Researcher: How does a nanobody grip a site where a little hydrophobic surface lies among many charged side chains, partly on helices and partly on loops? The target is an HTH gntR-type domain-containing protein from Actinomycetes.

Target sequence: MMEFDPTRPKWQQIADVIRQRIASGEYPARHLVSEVRLESEFGVARTTVRKATAELRDEGLIVTTRGMGSFVSDRNPPEGERQGAE

Starting nanobody: EVQLVESGGGLVEAGGSLRLSCVASGLTSSIGSMAWFRQVPGQEREFVSHILLIIGRIYYADSVKGRFTISRDNAKNAMYLQMNELKPDDTAVYYCAAAKKASRRFTDPELYDFWGQGTQVTVSS

Structure prediction before any mutation:
């Protein structure tokens, strides 16, 4: 369990750790970012984990597929997306 | 503080190619994303391309897909825009931009904290 800096929100520090794991390749493309595992790992409420993952989603680092969970973004855009469309 | 310097603009015939460079200096470790924008006098800045630096994910405006390629050289803190099959409509001042925090709204120039001076690209018919 990591020690949190009391001068910063816990969700920001969690987001920083996940961002670092993505940058280092510890979390590769399509890696499942499990809220349950993160809640247990960091010892925080689900809502704190969700704030962290919401930030990462807004940055484009993870994507959420309804019913499947949240995954580290792929470097390549999905195939079949129409070029030149809107 | 981050400084961005573009280079590589110029005059080129339609169908030709140009390669733009953007060299970043200062607190470059604080940058989450970089982008290219372009502007024609009297118009708003238009999104061209974007790179999410942590994972290297790249986006292009539809008008340049397949013709323009963004790349980077981490050792030089440089980003490049290879522009092929240039058209007169590509004529503009091209700006390099950087944002501290990446965002899915990366086509909005207001989300970028740092801007270069711009480099002119002119494509003659």
């Amino acid at each position: 369990m990591m020690e949190f800096d009391p001068t910063r929100p816990k969700w920001q520090q969690i987001a920083d750790v996940i961002r670092q794991r993505i940058a280092s390749g510890e979390y590769p493309a399509r890696h499942l970012v499990s809220e349950v595992r993160l809640e247990s790992e960091f010892g925080v409420a689900r809502t704190t984990v969700r704030k962290a993952t919401a930030e990462l989603r807004d940055e484009g680092l993870i994507v959420t597929t309804r019913g499947m969970g949240s995954f580290v973004s792929d470097r390549n855009p999905p195939e079949g997306e129409r070029q030149g469309a809107e | 503080e981050v400084q961005l310097v573009e280079s590589g603009g110029g005059l080129v015939e339609a169908g030709g190619s140009l390669r733009l460079s953007c060299v970043a200096s200062g607190l470059t470790s604080s940058i989450g994303s970089m982008a290219w924008f372009r502007q024609v006098p009297g118009q708003e800045r238009e999104f061209v391309s974007h790179i999410l630096l942590i994972i290297g994910r790249i986006y292009y405006a539809d008008s340049v897909k397949g013709r323009f390629t963004i790349s980077r050289d981490n050792a030089k803190n440089a980003m490049y825009l290879q522009m092929n099959e240039l058209k007169p409509d590509d004529t503009a001042v091209y700006y390099c931009a950087a944002a501290k925090k990446a965002s899915r709204r990366f086509t909005d120039p207001e989300l970028y904290d740092f801007w270069g001076q711009g480099t002119q690209v002119t494509v003659s018919s």

Modeller: Every structure and outcome here comes from prediction, with no binding measured. Numbering is sequential along each chain, not by an antibody scheme. Initially, the binder's CDR2 residues L52, I54 and I55 gather around target L61, while CDR3 meets target E55, R57, D58 and E59.

Researcher: What does I58->V/A102->P do? Binder I58 has no steady contact, and A102 rests on target E59.

Modeller: The mutant scores level with the starting design, which remains the baseline. V58 grazes target R75, N76 and P77, and P102 still meets E59. Binder R57 gains a hydrogen bond to target S73, but binder K101 stops packing on E55.

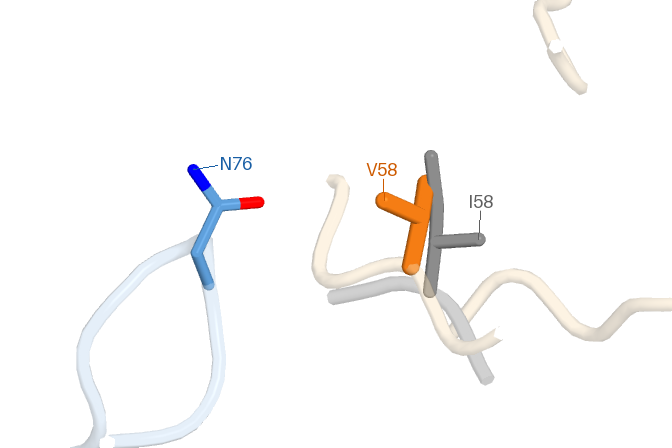
I58->V near target N76, with the old side chain gray, the new one orange and target residues blue. Only one of the repeated predictions is pictured each time, with dashes for its possible hydrogen bonds; some don't hold up in repeat predictions, and the text doesn't count them.

Researcher: And L52->N/A102->P? Binder L52 lies against target G60 and L61, with A102 on E59.

Modeller: This outperforms the start in silico and becomes the baseline. N52 hydrogen-bonds to the target's E59 backbone, and P102 stays on E59. Binder R104 gains a salt bridge with target D58, while binder I55 loses its packing on S73. The amide may help by pairing with an exposed backbone group, though neither edit is isolated.

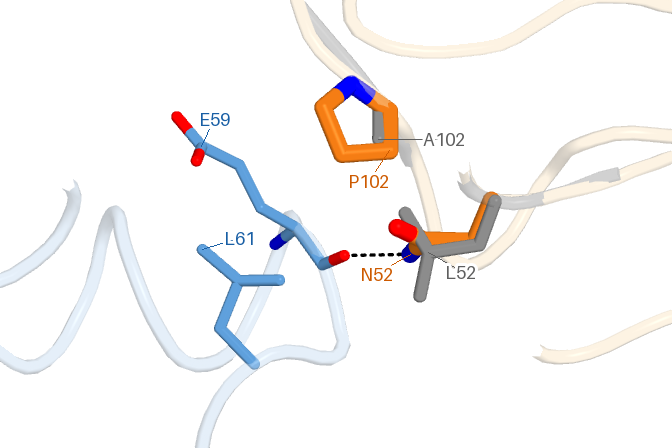
L52->N/A102->P beside target E59 and L61, with the old binder laid onto the new pose.

Researcher: What about N52->F/K101->Y? N52 bonds to the target's E59 backbone. K101 forms a salt bridge with target E55 and packs on E59, but lies near the like-charged R19.

Modeller: It scores far below the baseline, with no reliable pose. The aromatic rings replace a hydrogen-bonding amide and a charge suited to this acidic patch, so either edit could be responsible.

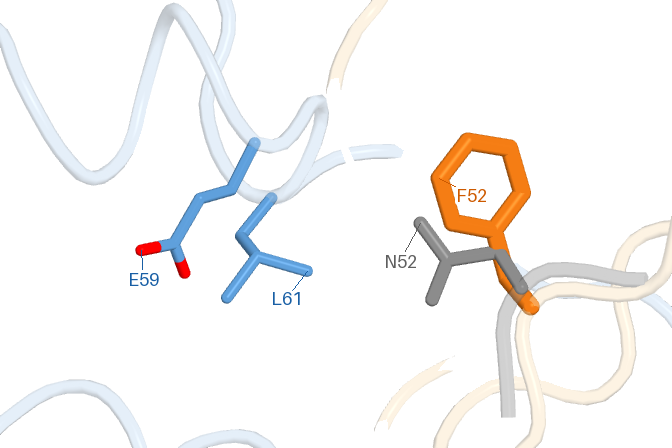
N52->F near target E59 and L61, with the mutant laid onto the earlier pose.

Researcher: Take N52->T/R57->K. N52 has that backbone bond, and the binder's R57 brushes target D74, R75 and N76.

Modeller: The pair is expected to hurt severely, and the model cannot place the binder with confidence. Threonine may be too short to reproduce the bond, and lysine offers fewer hydrogen-bond donors than arginine, but the effects cannot be separated.

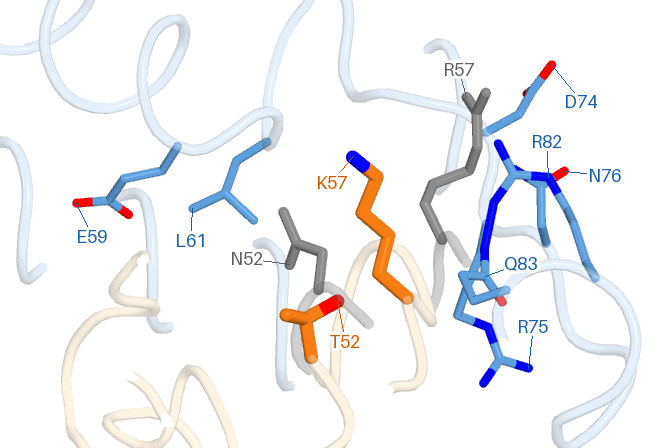
N52->T/R57->K among target E59, L61, D74, R75 and N76.

Researcher: Binder I55 lightly touches target I22, G60, L61 and the stretch from S73 to N76. How does I55->Q fare?

Modeller: It is predicted to destabilize the complex greatly, leaving no dependable pose. Those light contacts may add up to a snug hydrophobic seat that a longer, polar side chain fits poorly.

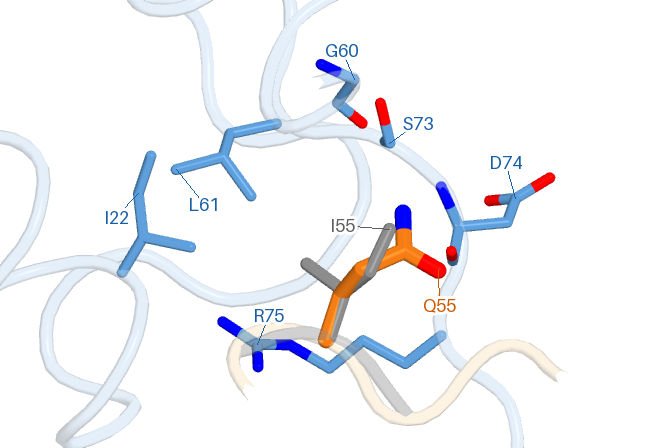
I55->Q near target I22, L61 and S73, with the mutant laid onto the earlier pose.

Researcher: And I55->N, putting a shorter amide among the same neighbours?

Modeller: That underperforms in silico. The pose shifts, with N55 packing on target L61 and making a hydrogen bond to R75 that involves backbone. Binder R57 gains packing on P77 and a salt bridge with E81, and binder F106 reaches G84. These additions apparently do not compensate for losing isoleucine.

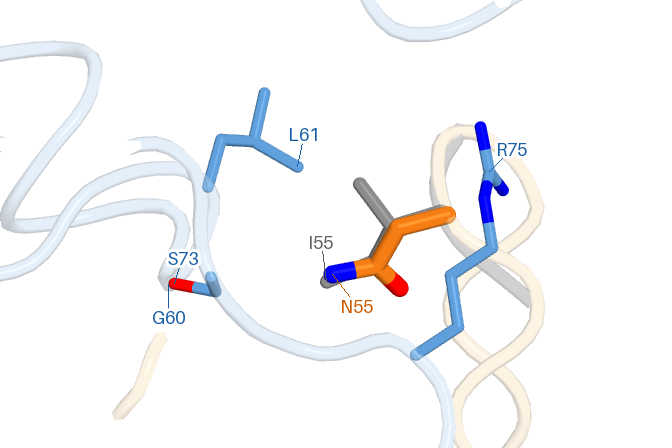
I55->N near target L61, S73 and R75, with the old binder laid onto the new pose.

Researcher: What if that lightly touching isoleucine shrinks further, with I55->S?

Modeller: The mutant scores below the baseline. In a shifted pose, S55 only skims target I22, L61 and R75, while binder R57 bonds to S73 and binder Y59 meets P77. Serine probably covers too little of the hydrophobic surface.

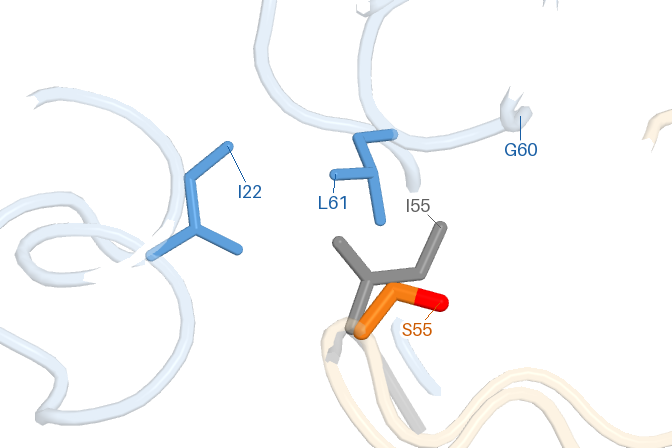
I55->S near target I22, G60 and L61, with the old binder laid onto the new pose.

Researcher: Next door, binder I54 packs on target A23 and L61. What does I54->W give?

Modeller: It underperforms by a wide margin in silico, and no trustworthy pose emerges. Tryptophan is also hydrophobic, but its broad ring may not fit against the helix carrying A23.

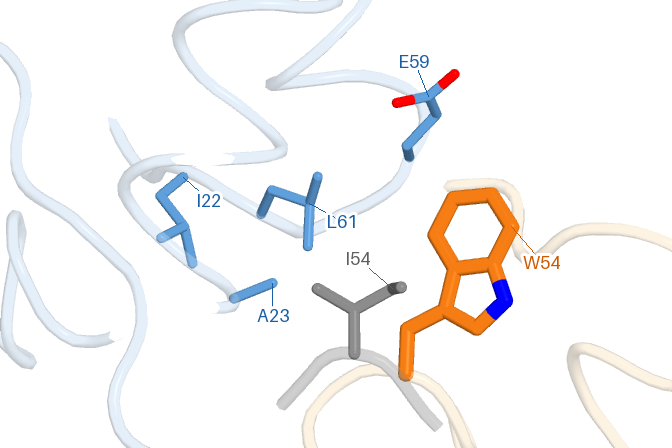
I54->W beside target I22, A23, E59 and L61.

Researcher: Consider I54->L/G56->I. I54 sits on target A23 and L61, and binder G56 just grazes N76.

Modeller: These edits are expected to hurt badly, with the binder's placement left uncertain. Leucine moves the side chain's branch point, and isoleucine restricts a backbone that glycine leaves flexible. Either could disturb CDR2.

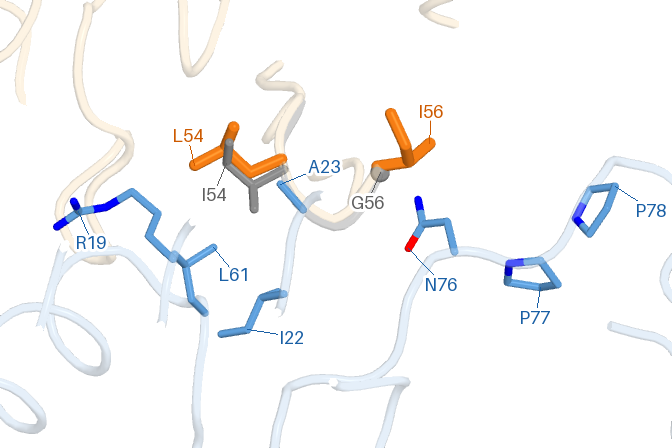
I54->L/G56->I among target A23, L61, N76 and P77.

Researcher: What about N52->F alone, replacing the residue bonded to the target's E59 backbone?

Modeller: It scores far below the baseline, again without a credible pose. So this edit suffices for a large drop, and the effect of K101->Y stays unknown. Phenylalanine cannot make the amide's bond, but neither can the starting leucine, which does give a pose. Ring bulk is therefore a likely factor.

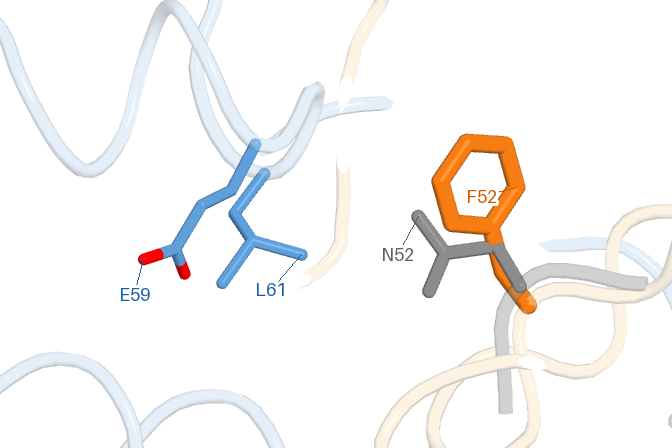
N52->F beside target E59 and L61, with the mutant laid onto the earlier pose.

Researcher: And I55->Y, in place of isoleucine's light contacts around target I22, L61 and S73?

Modeller: Tyrosine is predicted to destabilize the complex severely, and no convincing pose remains. Space seems limited here: the small serine and asparagine hurt but keep a pose, whereas the longer glutamine and tyrosine lose it.

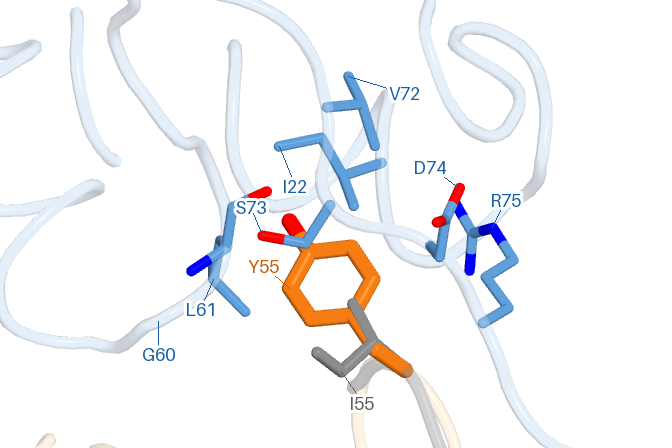
I55->Y among target I22, L61, V72 and S73, with the mutant laid onto the earlier pose.

Researcher: Binder G56 makes only glancing contact with target N76. What happens with G56->K?

Modeller: It outperforms the baseline in silico and is carried forward. K56 lies near target R75, a like charge that would ordinarily repel it, so the contacts do not explain the gain. An effect on loop shape, or attraction to the acidic target as a whole, is possible.

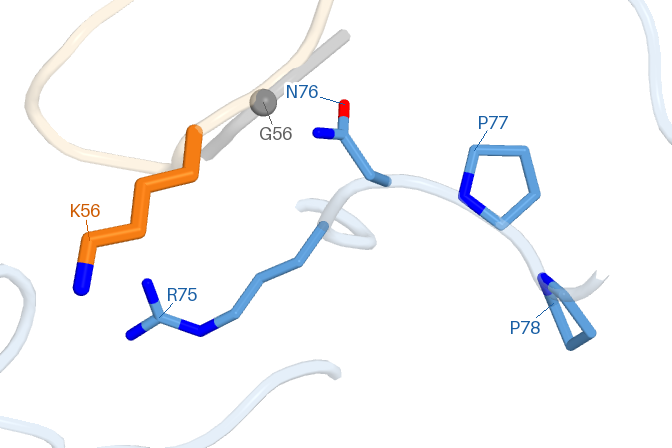
G56->K near target R75, N76, P77 and P78.

Researcher: On this baseline, binder I58 brushes target N76 and Q83. What does I58->V do alone?

Modeller: It makes no appreciable difference in silico and is not kept. The pose shifts and V58 gains a hydrogen bond with N76 involving backbone, which evidently is not enough to raise its standing.

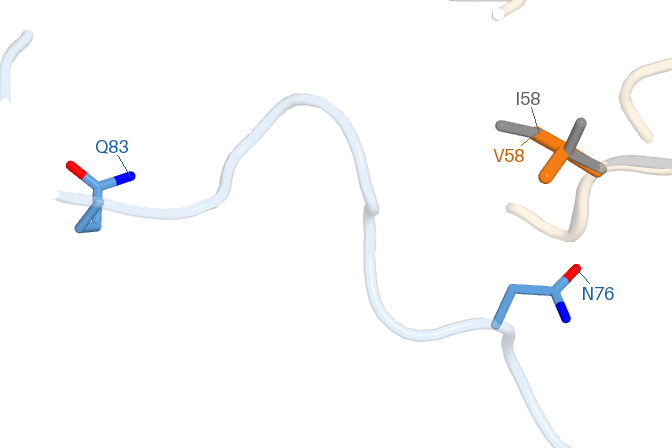
I58->V near target N76 and Q83.

Researcher: How about I54->Y/K56->S? I54 rests on target A23 and L61, and K56 is close to R75.

Modeller: The mutant scores far below the baseline. Y54 packs on target R19 and L61 and makes a backbone-mediated hydrogen bond with R75, but leaves A23. S56 skims N76, and binder I55 loses its packing on L61. The ring may displace its neighbour, although removing the helpful lysine could also contribute.

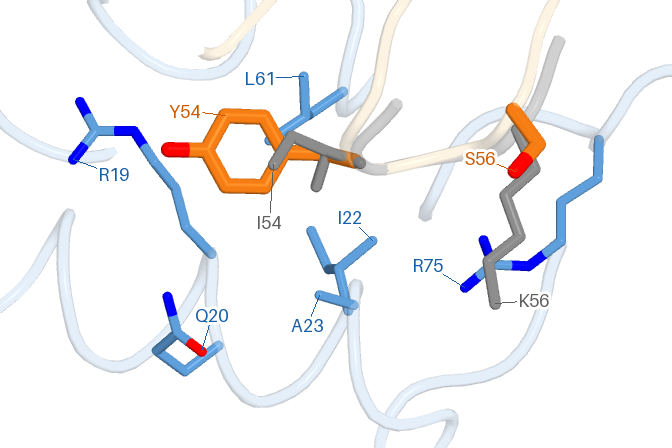
I54->Y/K56->S among target R19, A23, L61 and R75.

Researcher: And I58->V/E110->S? I58 lightly touches target N76 and Q83, while E110 in the binder's CDR3 has no steady contact.

Modeller: Together they are predicted to stabilize the complex, and this becomes the baseline. The pose shifts, and V58 pairs backbone to backbone with target N76 and packs on N76 and P78. In the binder's framework, I70 pairs with the E79 backbone and S71 packs on E79.

S110 has no steady contact either. Since I58->V alone is neutral, E110->S seems to matter, by itself or in combination. Removing a negative charge may ease the approach to an acidic target.

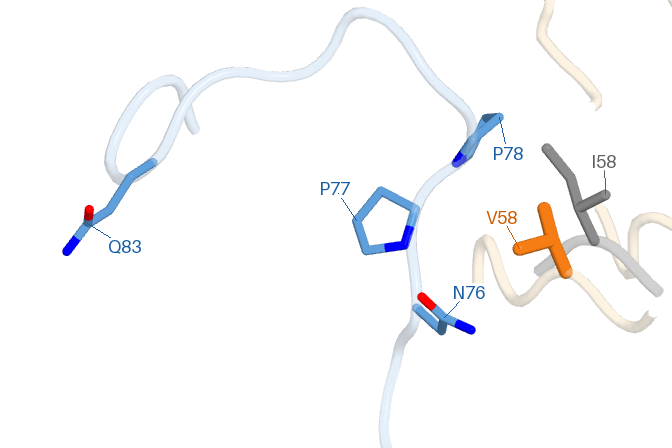
I58->V beside target N76, P77, P78 and Q83.

Researcher: What about R104->K/D108->E? Binder R104 hydrogen-bonds to the target's R57 backbone and holds D58 through packing, a backbone bond and a salt bridge. Binder D108 has no steady contact.

Modeller: This is expected to hurt. K104 packs on target R57 and D58 and keeps the backbone bond with D58, but loses the salt bridge and the bond to R57. E108 makes no lasting contact. Arginine's forked tip can serve two partners more readily than lysine's amine, though the loss may not be due to that edit alone.

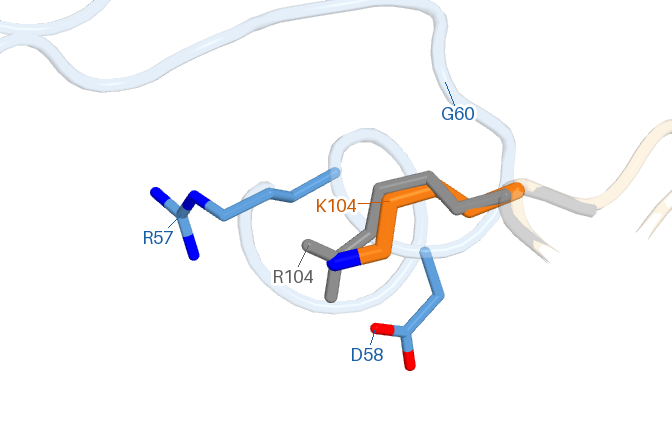
R104->K beside target R57, D58 and G60.

Researcher: Then T28->V/R104->K? T28 in the binder's CDR1 has no steady contact, and R104 holds target R57 and D58 as before.

Modeller: It scores on a par with the baseline, which stays. V28 makes no steady contact. K104 keeps its packing and backbone bond with D58, and again lacks the salt bridge and the bond to target R57. Those losses can thus be tolerated. Either D108->E hurts in the previous mutant or T28->V compensates here, and the contacts cannot tell us which.

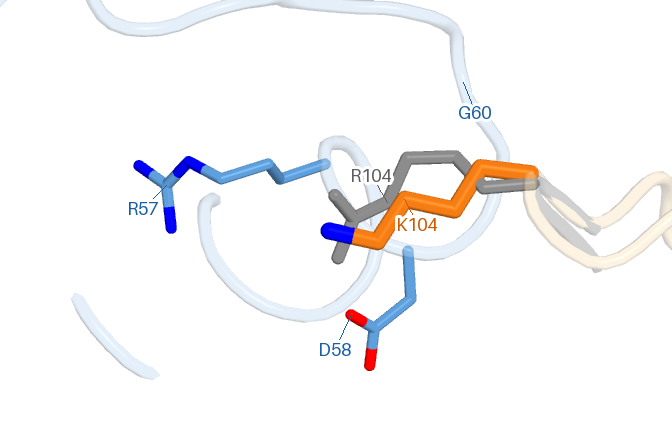
R104->K near target R57, D58 and G60.

Researcher: What of I54->V/S103->P? I54 packs on target A23 and L61, and binder S103 grazes D58 and E59.

Modeller: The pair underperforms heavily in silico, with no reliable pose. Valine may underfill the hydrophobic contact, while a second proline directly after P102 could distort CDR3. Neither edit is isolated.

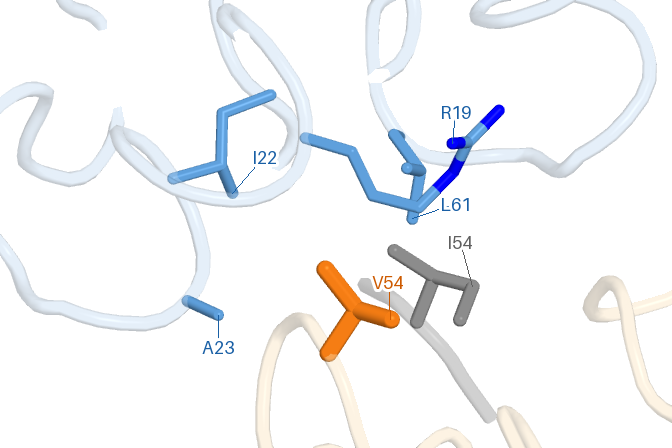
I54->V near target R19, I22, A23 and L61.

Researcher: Which design comes out best overall?

Modeller: The one carrying L52->N/G56->K/I58->V/A102->P/E110->S, which scores far above the start and has a confidently predicted interface.

Final sequence: EVQLVESGGGLVEAGGSLRLSCVASGLTSSIGSMAWFRQVPGQEREFVSHINLIIKRVYYADSVKGRFTISRDNAKNAMYLQMNELKPDDTAVYYCAAAKKPSRRFTDPSLYDFWGQGTQVTVSS

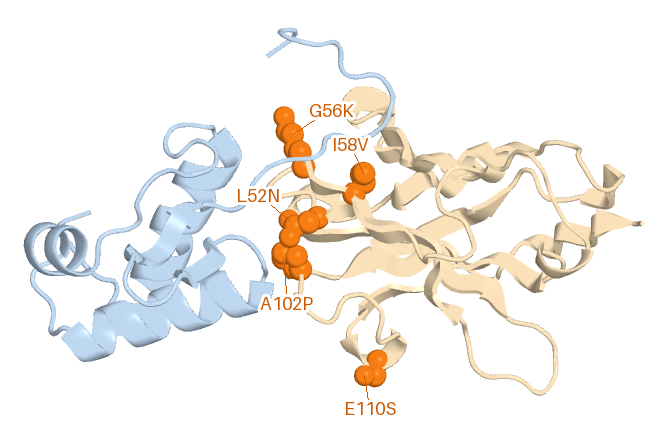
The whole final complex, with the target pale blue, the binder pale orange and side chains that differ from the start as orange spheres.

Researcher: So what does this target want from a binder?

Modeller: The predictions favor compact hydrophobic side chains at its A23 and L61 patch, supplied by binder I54 and I55. Every mutant that replaces either does worse, though some carry a second edit. Beside them, the small amide of binder N52 suits the target's E59 backbone.

At the acidic helix, the best design places K101 against target E55, P102 on E59 and R104 on D58, where lysine can be tolerated. Along the target's N76 to E79 loop, the predictions favor backbone pairing through binder K56, V58 and I70, with I51 and R72 packing on P78. They also favor serine over glutamate at binder 110 alongside V58.

They argue against aromatic rings at binder 52, 54 and 55, polar replacements at 55, and assuming that a side chain with only light contacts is free to change.